Q: What is the target, and where does the binder sit?

A: It is a universal stress protein from Nitrospirota, possibly one domain of it. The binder, a nanobody, sits on a mostly helical surface bordered by loops and a strand. All structures and effects here are computed, and none has been confirmed by experiment.

Q: The target sequence is: MKIETILYPTDFSEGSRAALSYAETLARDYKTVLVLLYVVPDVPAARWYVPPEAVSRMFDDLEKSAAREMEKLKSEVSGVKAIETRIAHGTAYEEIIRTARDVKADLIVIGTHGRRGVDHLIFGSTAERVVRDAPCPVVTVRIPEHRR

The starting nanobody, numbered sequentially rather than by an antibody scheme, is: QVQLQESGGGLVQAGGSLRLSCAASGRISDNYEIGWFRKAPGKEREFVAAINMSSGNTYYADSVKGRFAFSRDNAKNTVYLQMNSLKPEDTAVYYCVAEVTTTDPAGRLRFTRYWGQGTQVTVSS

Structure prediction before any mutation:
Amino acid sequence: MKIETILYPTDFSEGSRAALSYAETLARDYKTVLVLLYVVPDVPAARWYVPPEAVSRMFDDLEKSAAREMEKLKSEVSGVKAIETRIAHGTAYEEIIRTARDVKADLIVIGTHGRRGVDHLIFGSTAERVVRDAPCPVVTVRIPEHRR
Amino acid sequence: QVQLQESGGGLVQAGGSLRLSCAASGRISDNYEIGWFRKAPGKEREFVAAINMSSGNTYYADSVKGRFAFSRDNAKNTVYLQMNSLKPEDTAVYYCVAEVTTTDPAGRLRFTRYWGQGTQVTVSS
Repeated sequence: MKIETILYPTDFSEGSRAALSYAETLARDYKTVLVLLYVVPDVPAARWYVPPEAVSRMFDDLEKSAAREMEKLKSEVSGVKAIETRIAHGTAYEEIIRTARDVKADLIVIGTHGRRGVDHLIFGSTAERVVRDAPCPVVTVRIPEHRR
Repeated sequence: QVQLQESGGGLVQAGGSLRLSCAASGRISDNYEIGWFRKAPGKEREFVAAINMSSGNTYYADSVKGRFAFSRDNAKNTVYLQMNSLKPEDTAVYYCVAEVTTTDPAGRLRFTRYWGQGTQVTVSS
């Protein structure tokens, strides 16, 4: 198996950032391209209640904010062959899978820990659907629960 | 440019049913939704329902949930809105609307809506 491209989707949460350490380590060890992906969430029902130009402006602002966070995240990664950032729009798992195909990802590294008021989520719905439908192997990274 | 052809409006008694059709033609991108708005005299135009043509996901205004339902014929780029249990307050001109999502040269998402000419729905008591 040749591993040349690793896809790392993030939602900027602690759970997804913990997965970054694993993605970086694998990308460093295999000397791969590391593709960082953030998906700006769609708000489909709400879009119909506002003018389309207002929707366009809202996504412009969200994309600018995401780009700043992605540059910060990119600056924390070293020792990989190359690093790319991508910002997509839509449903998270669908856009992760589409991006995996587009970049010909050999591996997806994704966090499974969700953010809740109580830290007992087992497996996030995005990660579950990505594992089911991904075009390549998926590494799921689970953070140990710190609460006891 | 997207063109929309509505049909299926008419006069019906309260409690009855109608089926609206919206056929889309012209330059159609991969990212579009079809929606319905309605305009009653003396009221502002209001959202009724929408369907994403790629995913099939549907969204309904609270006033029509459980009474109105989408179906579609992808081969014809046509959606149908089945309207059941019609009430006098459903009386309006119904407009089909296509919302197309594109990217501009700078890569920014742009949302554009194309409107049909409308079809009258009248519900008598």

Each round edits the best design so far and is compared with it. What does P105→A do?

A: It is predicted to be neutral. Neither side chain makes lasting contact with the target from this CDR3 position, and the starting design stays.

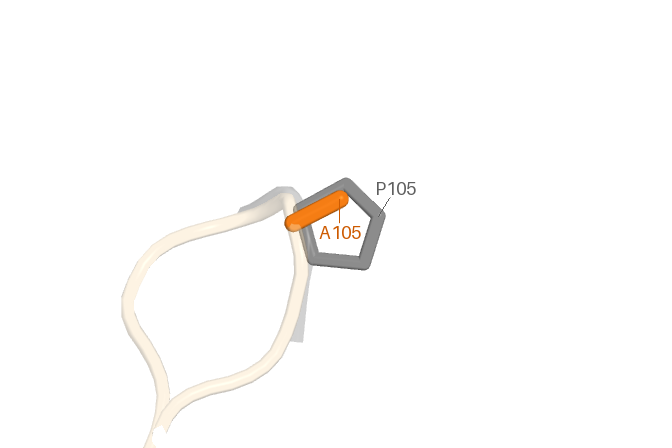
P105→A, with no target residue close enough to draw; close-ups show old side chains gray, new ones orange and target residues blue. Each close-up shows one of several predicted models, with close polar atoms joined by dashes; the text follows the consensus of the predictions, so the two can differ.

Q: What about E99→D + R113→W, both in CDR3?

A: The modelled interface improves. The shorter D99 keeps the salt bridge with target R47 and the contact with target W48. W113 gives up arginine's hydrogen bonds to the backbone of target R47 and V50, but still lies against target W48 and P52, rings that may suit an aromatic partner. Neither edit can be credited alone, and both carry forward.

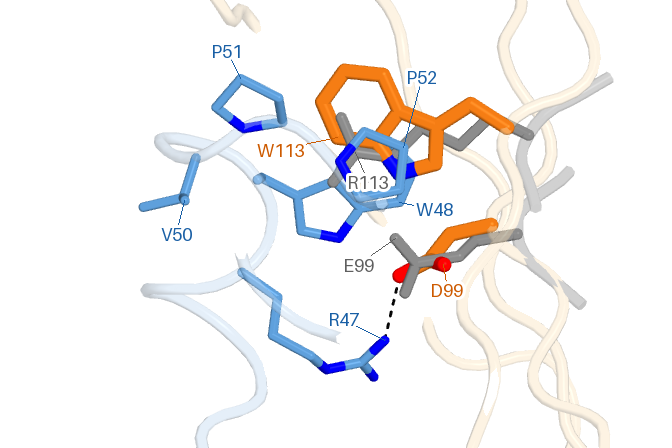
E99→D + R113→W near target R47, W48, V50 and P52.

Q: And V97→E?

A: Predicted affinity falls sharply, and no reliable pose emerges. V97, in CDR3, rests against target W48, so the edit probably forces a charge into a nonpolar contact. V97 stays.

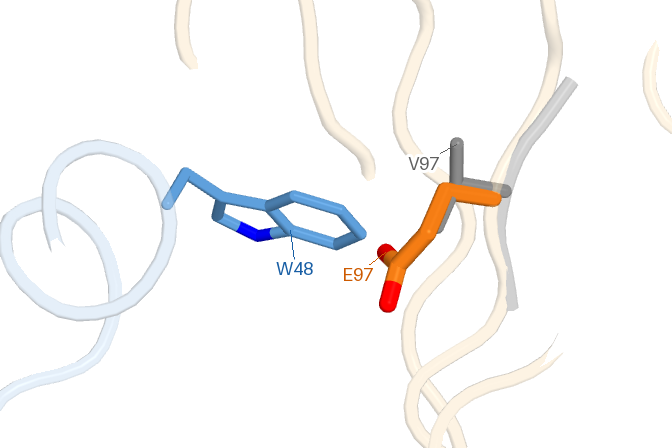
V97→E, laid onto the earlier pose, with target W48.

Q: How does L109→T + W113→I fare?

A: It is predicted to bind far worse, with an uncertain placement, and is dropped. In CDR3, L109 lay against target F59 and H89, and W113 against target W48 and P52. Smaller side chains may cover these rings poorly.

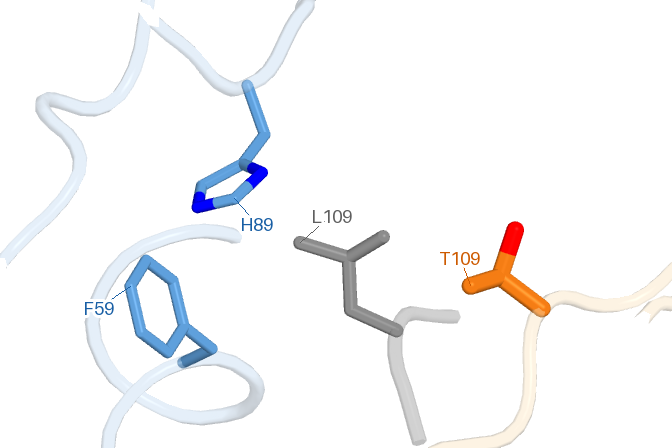
L109→T, laid onto the earlier pose, with target F59 and H89.

Q: And L109→F + W113→E?

A: The modelled interface deteriorates severely, again without a trustworthy pose. Glutamate seems a poor replacement for tryptophan beside target W48 and P52, though the bulkier F109 may also contribute. Neither is kept.

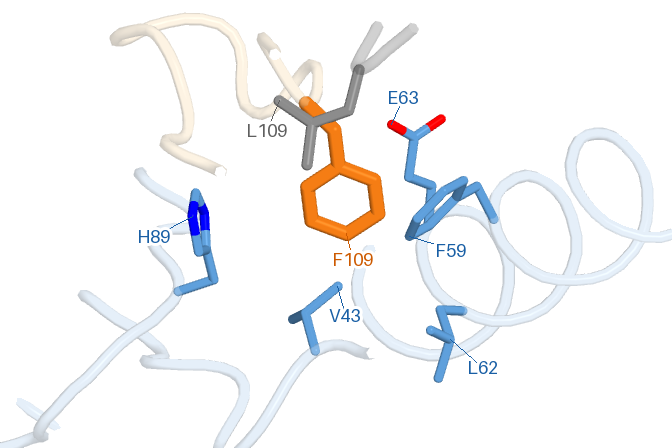
L109→F near target F59, E63 and H89.

Q: What follows from Y59→H + T101→N?

A: Predicted affinity falls, so both are discarded. In CDR2, the binder's Y59 spans target P44 and A45, while the smaller histidine reaches only A45. In CDR3, N101 loses threonine's faint contact with target R47.

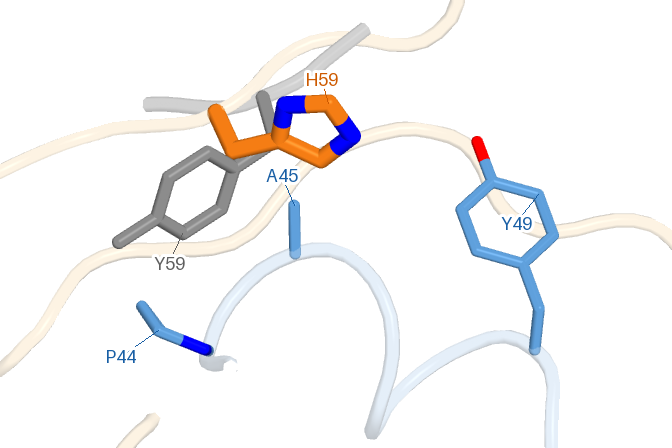
Y59→H with target P44, A45 and Y49.

Q: What does T103→R do?

A: It is predicted to bind better. Threonine at this CDR3 position had no stable partner, whereas the long, positive arginine forms a salt bridge with target E63. Binder L109 also gains contact with E63, and binder F111 with target H89. The edit carries forward, although binder E33 now sits near the like charge of target D42.

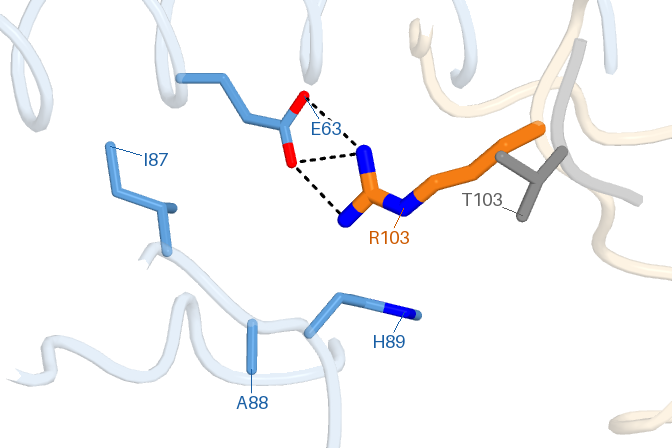
T103→R near target E63, I87 and H89.

Q: And Y59→F + L109→P?

A: The pair is predicted to be strongly deleterious and is set aside. The binder's new F59 trades target P44 for Y49. P109 keeps target F59 and H89 but loses E63. Binder R103 loses its salt bridge, and binder R110 its hydrogen bond to the backbone of target S56, suggesting that proline reshapes the loop.

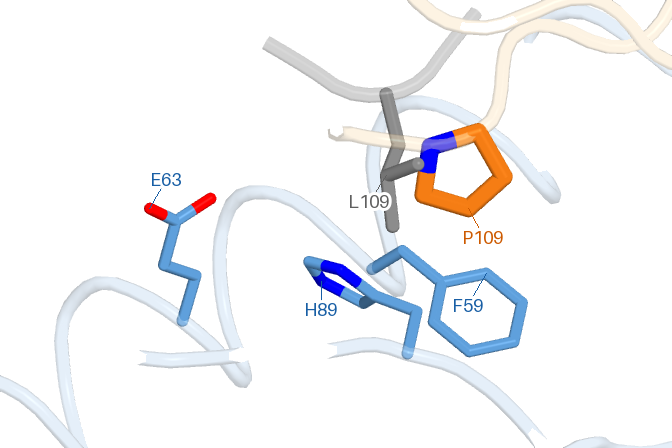
L109→P with target F59, E63 and H89.

Q: What about L109→N alone?

A: Predicted affinity drops steeply. Leucine fitted against target F59, E63 and H89, while the polar asparagine only grazes target S56, D60 and H89. The R103 salt bridge goes too, so L109, which stays, may help position its neighbor in the loop.

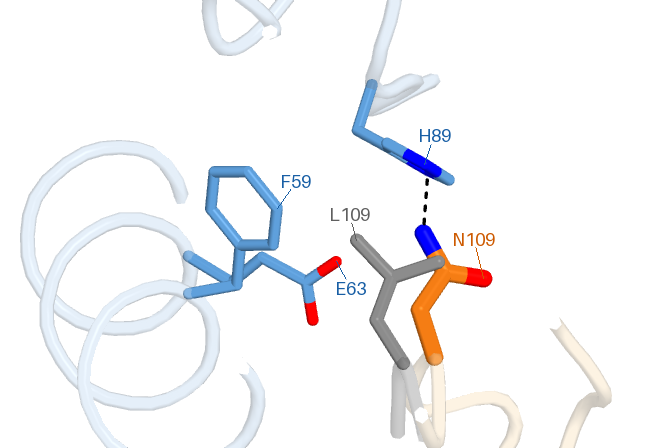
L109→N with target F59, E63 and H89.

Q: How does D99→H fare?

A: It is predicted to bind much worse. Histidine still touches target R47 and W48 but forms no salt bridge with R47. Negative charge appears to be what matters here, and D99 remains.

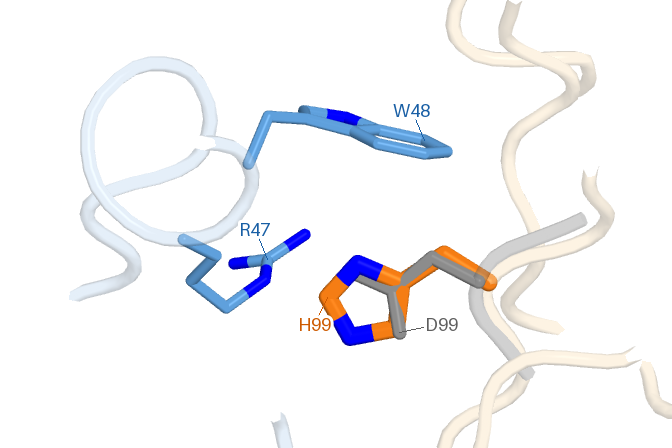
D99→H with target R47 and W48.

Q: And S55→T + R103→L?

A: The modelled interface deteriorates, and the pair is dropped. Binder S55, in CDR2, only brushed target E94, and threonine loses that touch. The likelier cost is that uncharged L103 cannot pair with target E63 and finds no other partner.

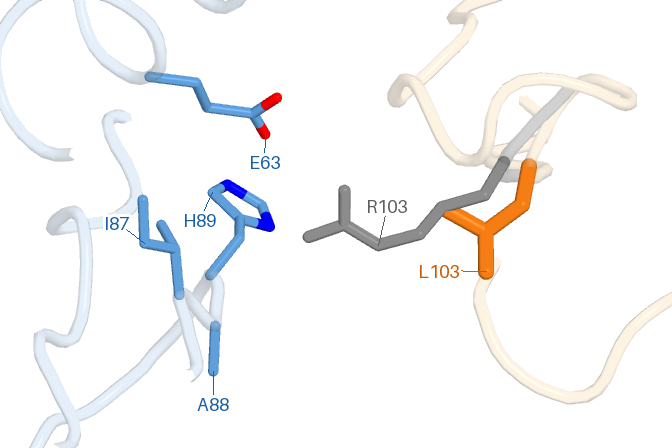
R103→L near target E63, I87 and H89.

Q: What comes of V97→T + G107→T?

A: Predicted affinity falls a long way, with no dependable pose, so neither survives. T97 would put a hydroxyl beside target W48. G107 only skims target E63, but CDR3 may need its flexibility. Either edit could be responsible.

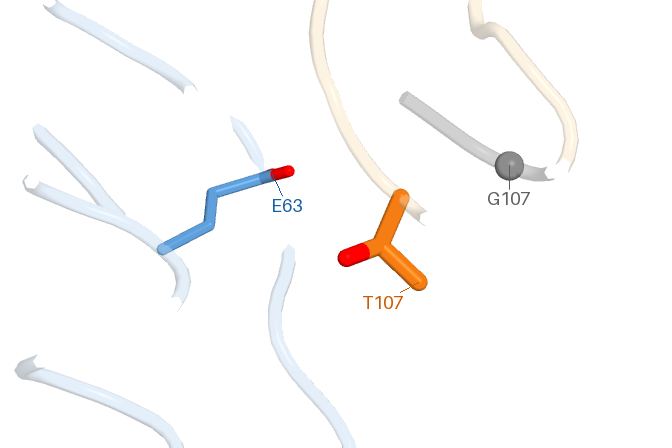
G107→T, laid onto the earlier pose, with target E63.

Q: And S55→T + F111→W?

A: This is predicted to be deleterious and is not retained. T55 again has no partner. In CDR3, W111 keeps phenylalanine's contacts with target R47, P52, V55, S56, F59 and H89, yet binder R103 and L109 both lose target E63. The larger ring may displace the loop.

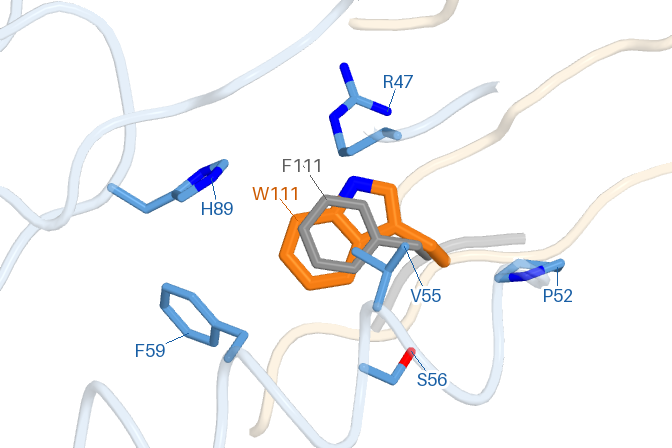
F111→W among target R47, P52, V55, S56, F59 and H89.

Q: What about R103→K + L109→F?

A: The modelled interface deteriorates greatly, and both are rejected. Lysine keeps the charge but not the salt bridge with target E63, merely grazing target I87. F109 retains target E63 and H89 but exchanges F59 for A88. Shape seems to matter alongside charge and hydrophobicity.

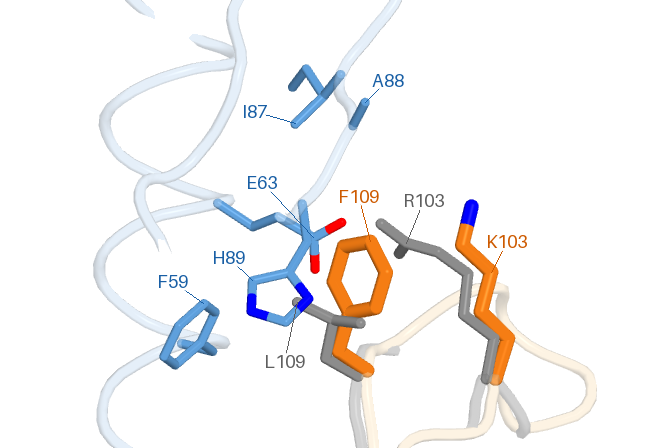
R103→K + L109→F near target F59, E63, I87, A88 and H89.

Q: And F111→M + W113→M?

A: It is predicted to bind far worse. M111 no longer reaches target F59 or H89, while M113 still touches target W48 and P52. New contacts from binder N31 and T101 apparently do not compensate. Flexible chains may fit these surfaces less well than the rings, which stay.

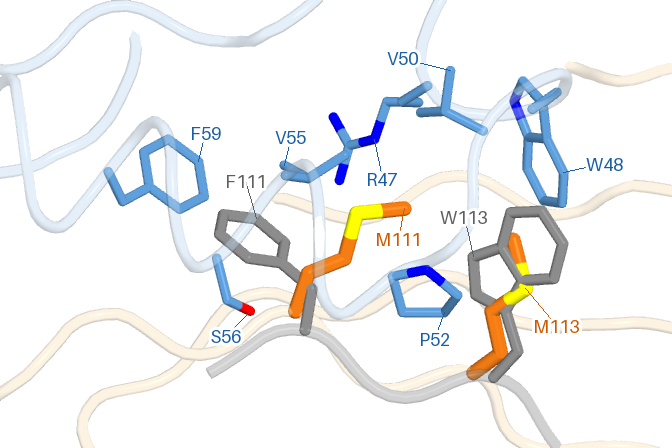
F111→M + W113→M near target R47, W48, P52 and F59.

Q: How does Y59→I + W113→V fare?

A: Predicted affinity plunges, the pose is unreliable, and the pair is discarded. Both edits replace a broad ring with a smaller, branched side chain, probably reducing coverage of target P44 and A45, and of W48 and P52, respectively.

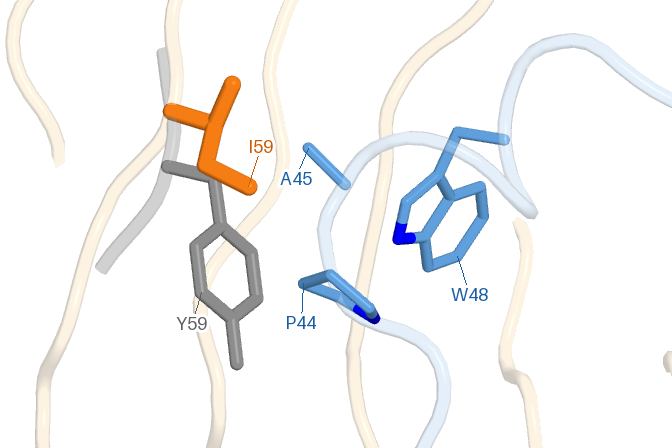
Y59→I, laid onto the earlier pose, with target P44, A45 and W48.

Q: What does E33→Q + S54→R do?

A: Predicted affinity rises. In CDR1, Q33 surrenders glutamate's salt bridge with target R47 and hydrogen bond to target W48, but ends the like-charge pairing with target D42. It hydrogen-bonds to the backbone of target P44 and rests against P44 and W48. In CDR2, serine had no partner, whereas R54 forms a salt bridge with target E95, despite target R98 nearby. Both carry forward, with their separate effects unknown.

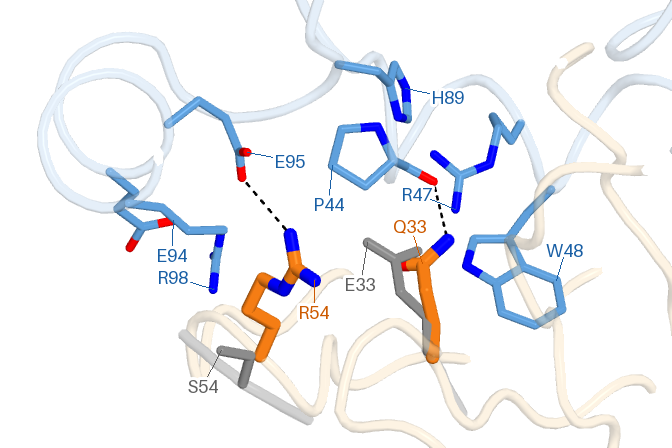
E33→Q + S54→R near target P44, R47, W48, E95 and R98.

Q: And R54→D + L109→E?

A: The modelled interface deteriorates, so neither is kept. D54 loses the salt bridge with target E95 and sits near the similarly negative target E94. E109 holds only target H89, and binder R103 loses target E63. Both edits bring acids to acidic surroundings, a plausible cause.

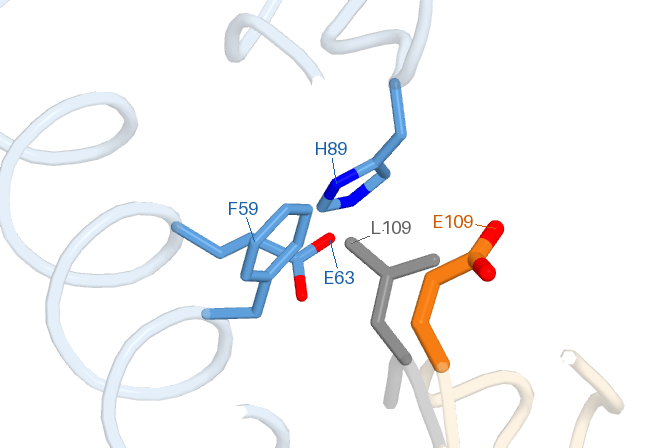
L109→E with target F59, E63 and H89.

Q: Which design is best overall?

A: The one carrying E33→Q + S54→R + E99→D + T103→R + R113→W. It is predicted to bind far better than the start, with a confidently modelled interface.

Its sequence is: QVQLQESGGGLVQAGGSLRLSCAASGRISDNYQIGWFRKAPGKEREFVAAINMRSGNTYYADSVKGRFAFSRDNAKNTVYLQMNSLKPEDTAVYYCVADVTTRDPAGRLRFTWYWGQGTQVTVSS

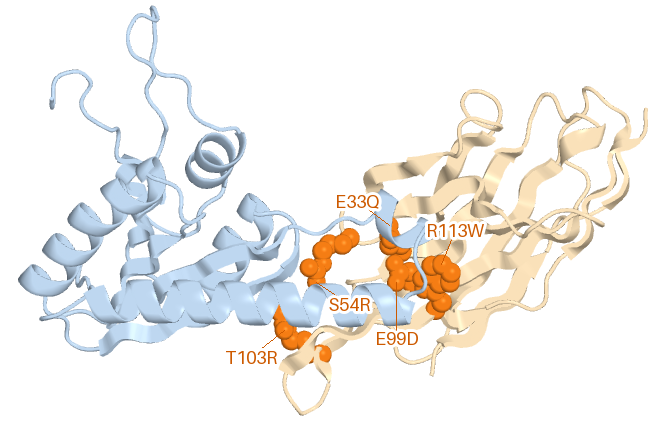
The final complex, with the target pale blue, the binder pale orange and side chains that differ from the start as orange spheres.

Q: What does this target want from a binder?

A: The predictions favor a largely nonpolar enclosure for target W48, built from binder V97, W113 and the unedited F37, F47 and A50. They favor tyrosine at binder position 59 against target P44 and A45, leucine at 109 against target F59 and H89, and phenylalanine at 111 spanning target R47 to F59.

Around that core they favor matched charges: binder D99 with target R47, R103 with target E63, and the unedited R110 with target D60. Binder R54 facing target E95 and neutral Q33 near target D42 are supported as a pair.

They disfavor a charge at binder position 97, losing the acid at 99 and a polar residue at 109. Variants that replace the rings at 59, 111 or W113 also fare worse, though always alongside another edit.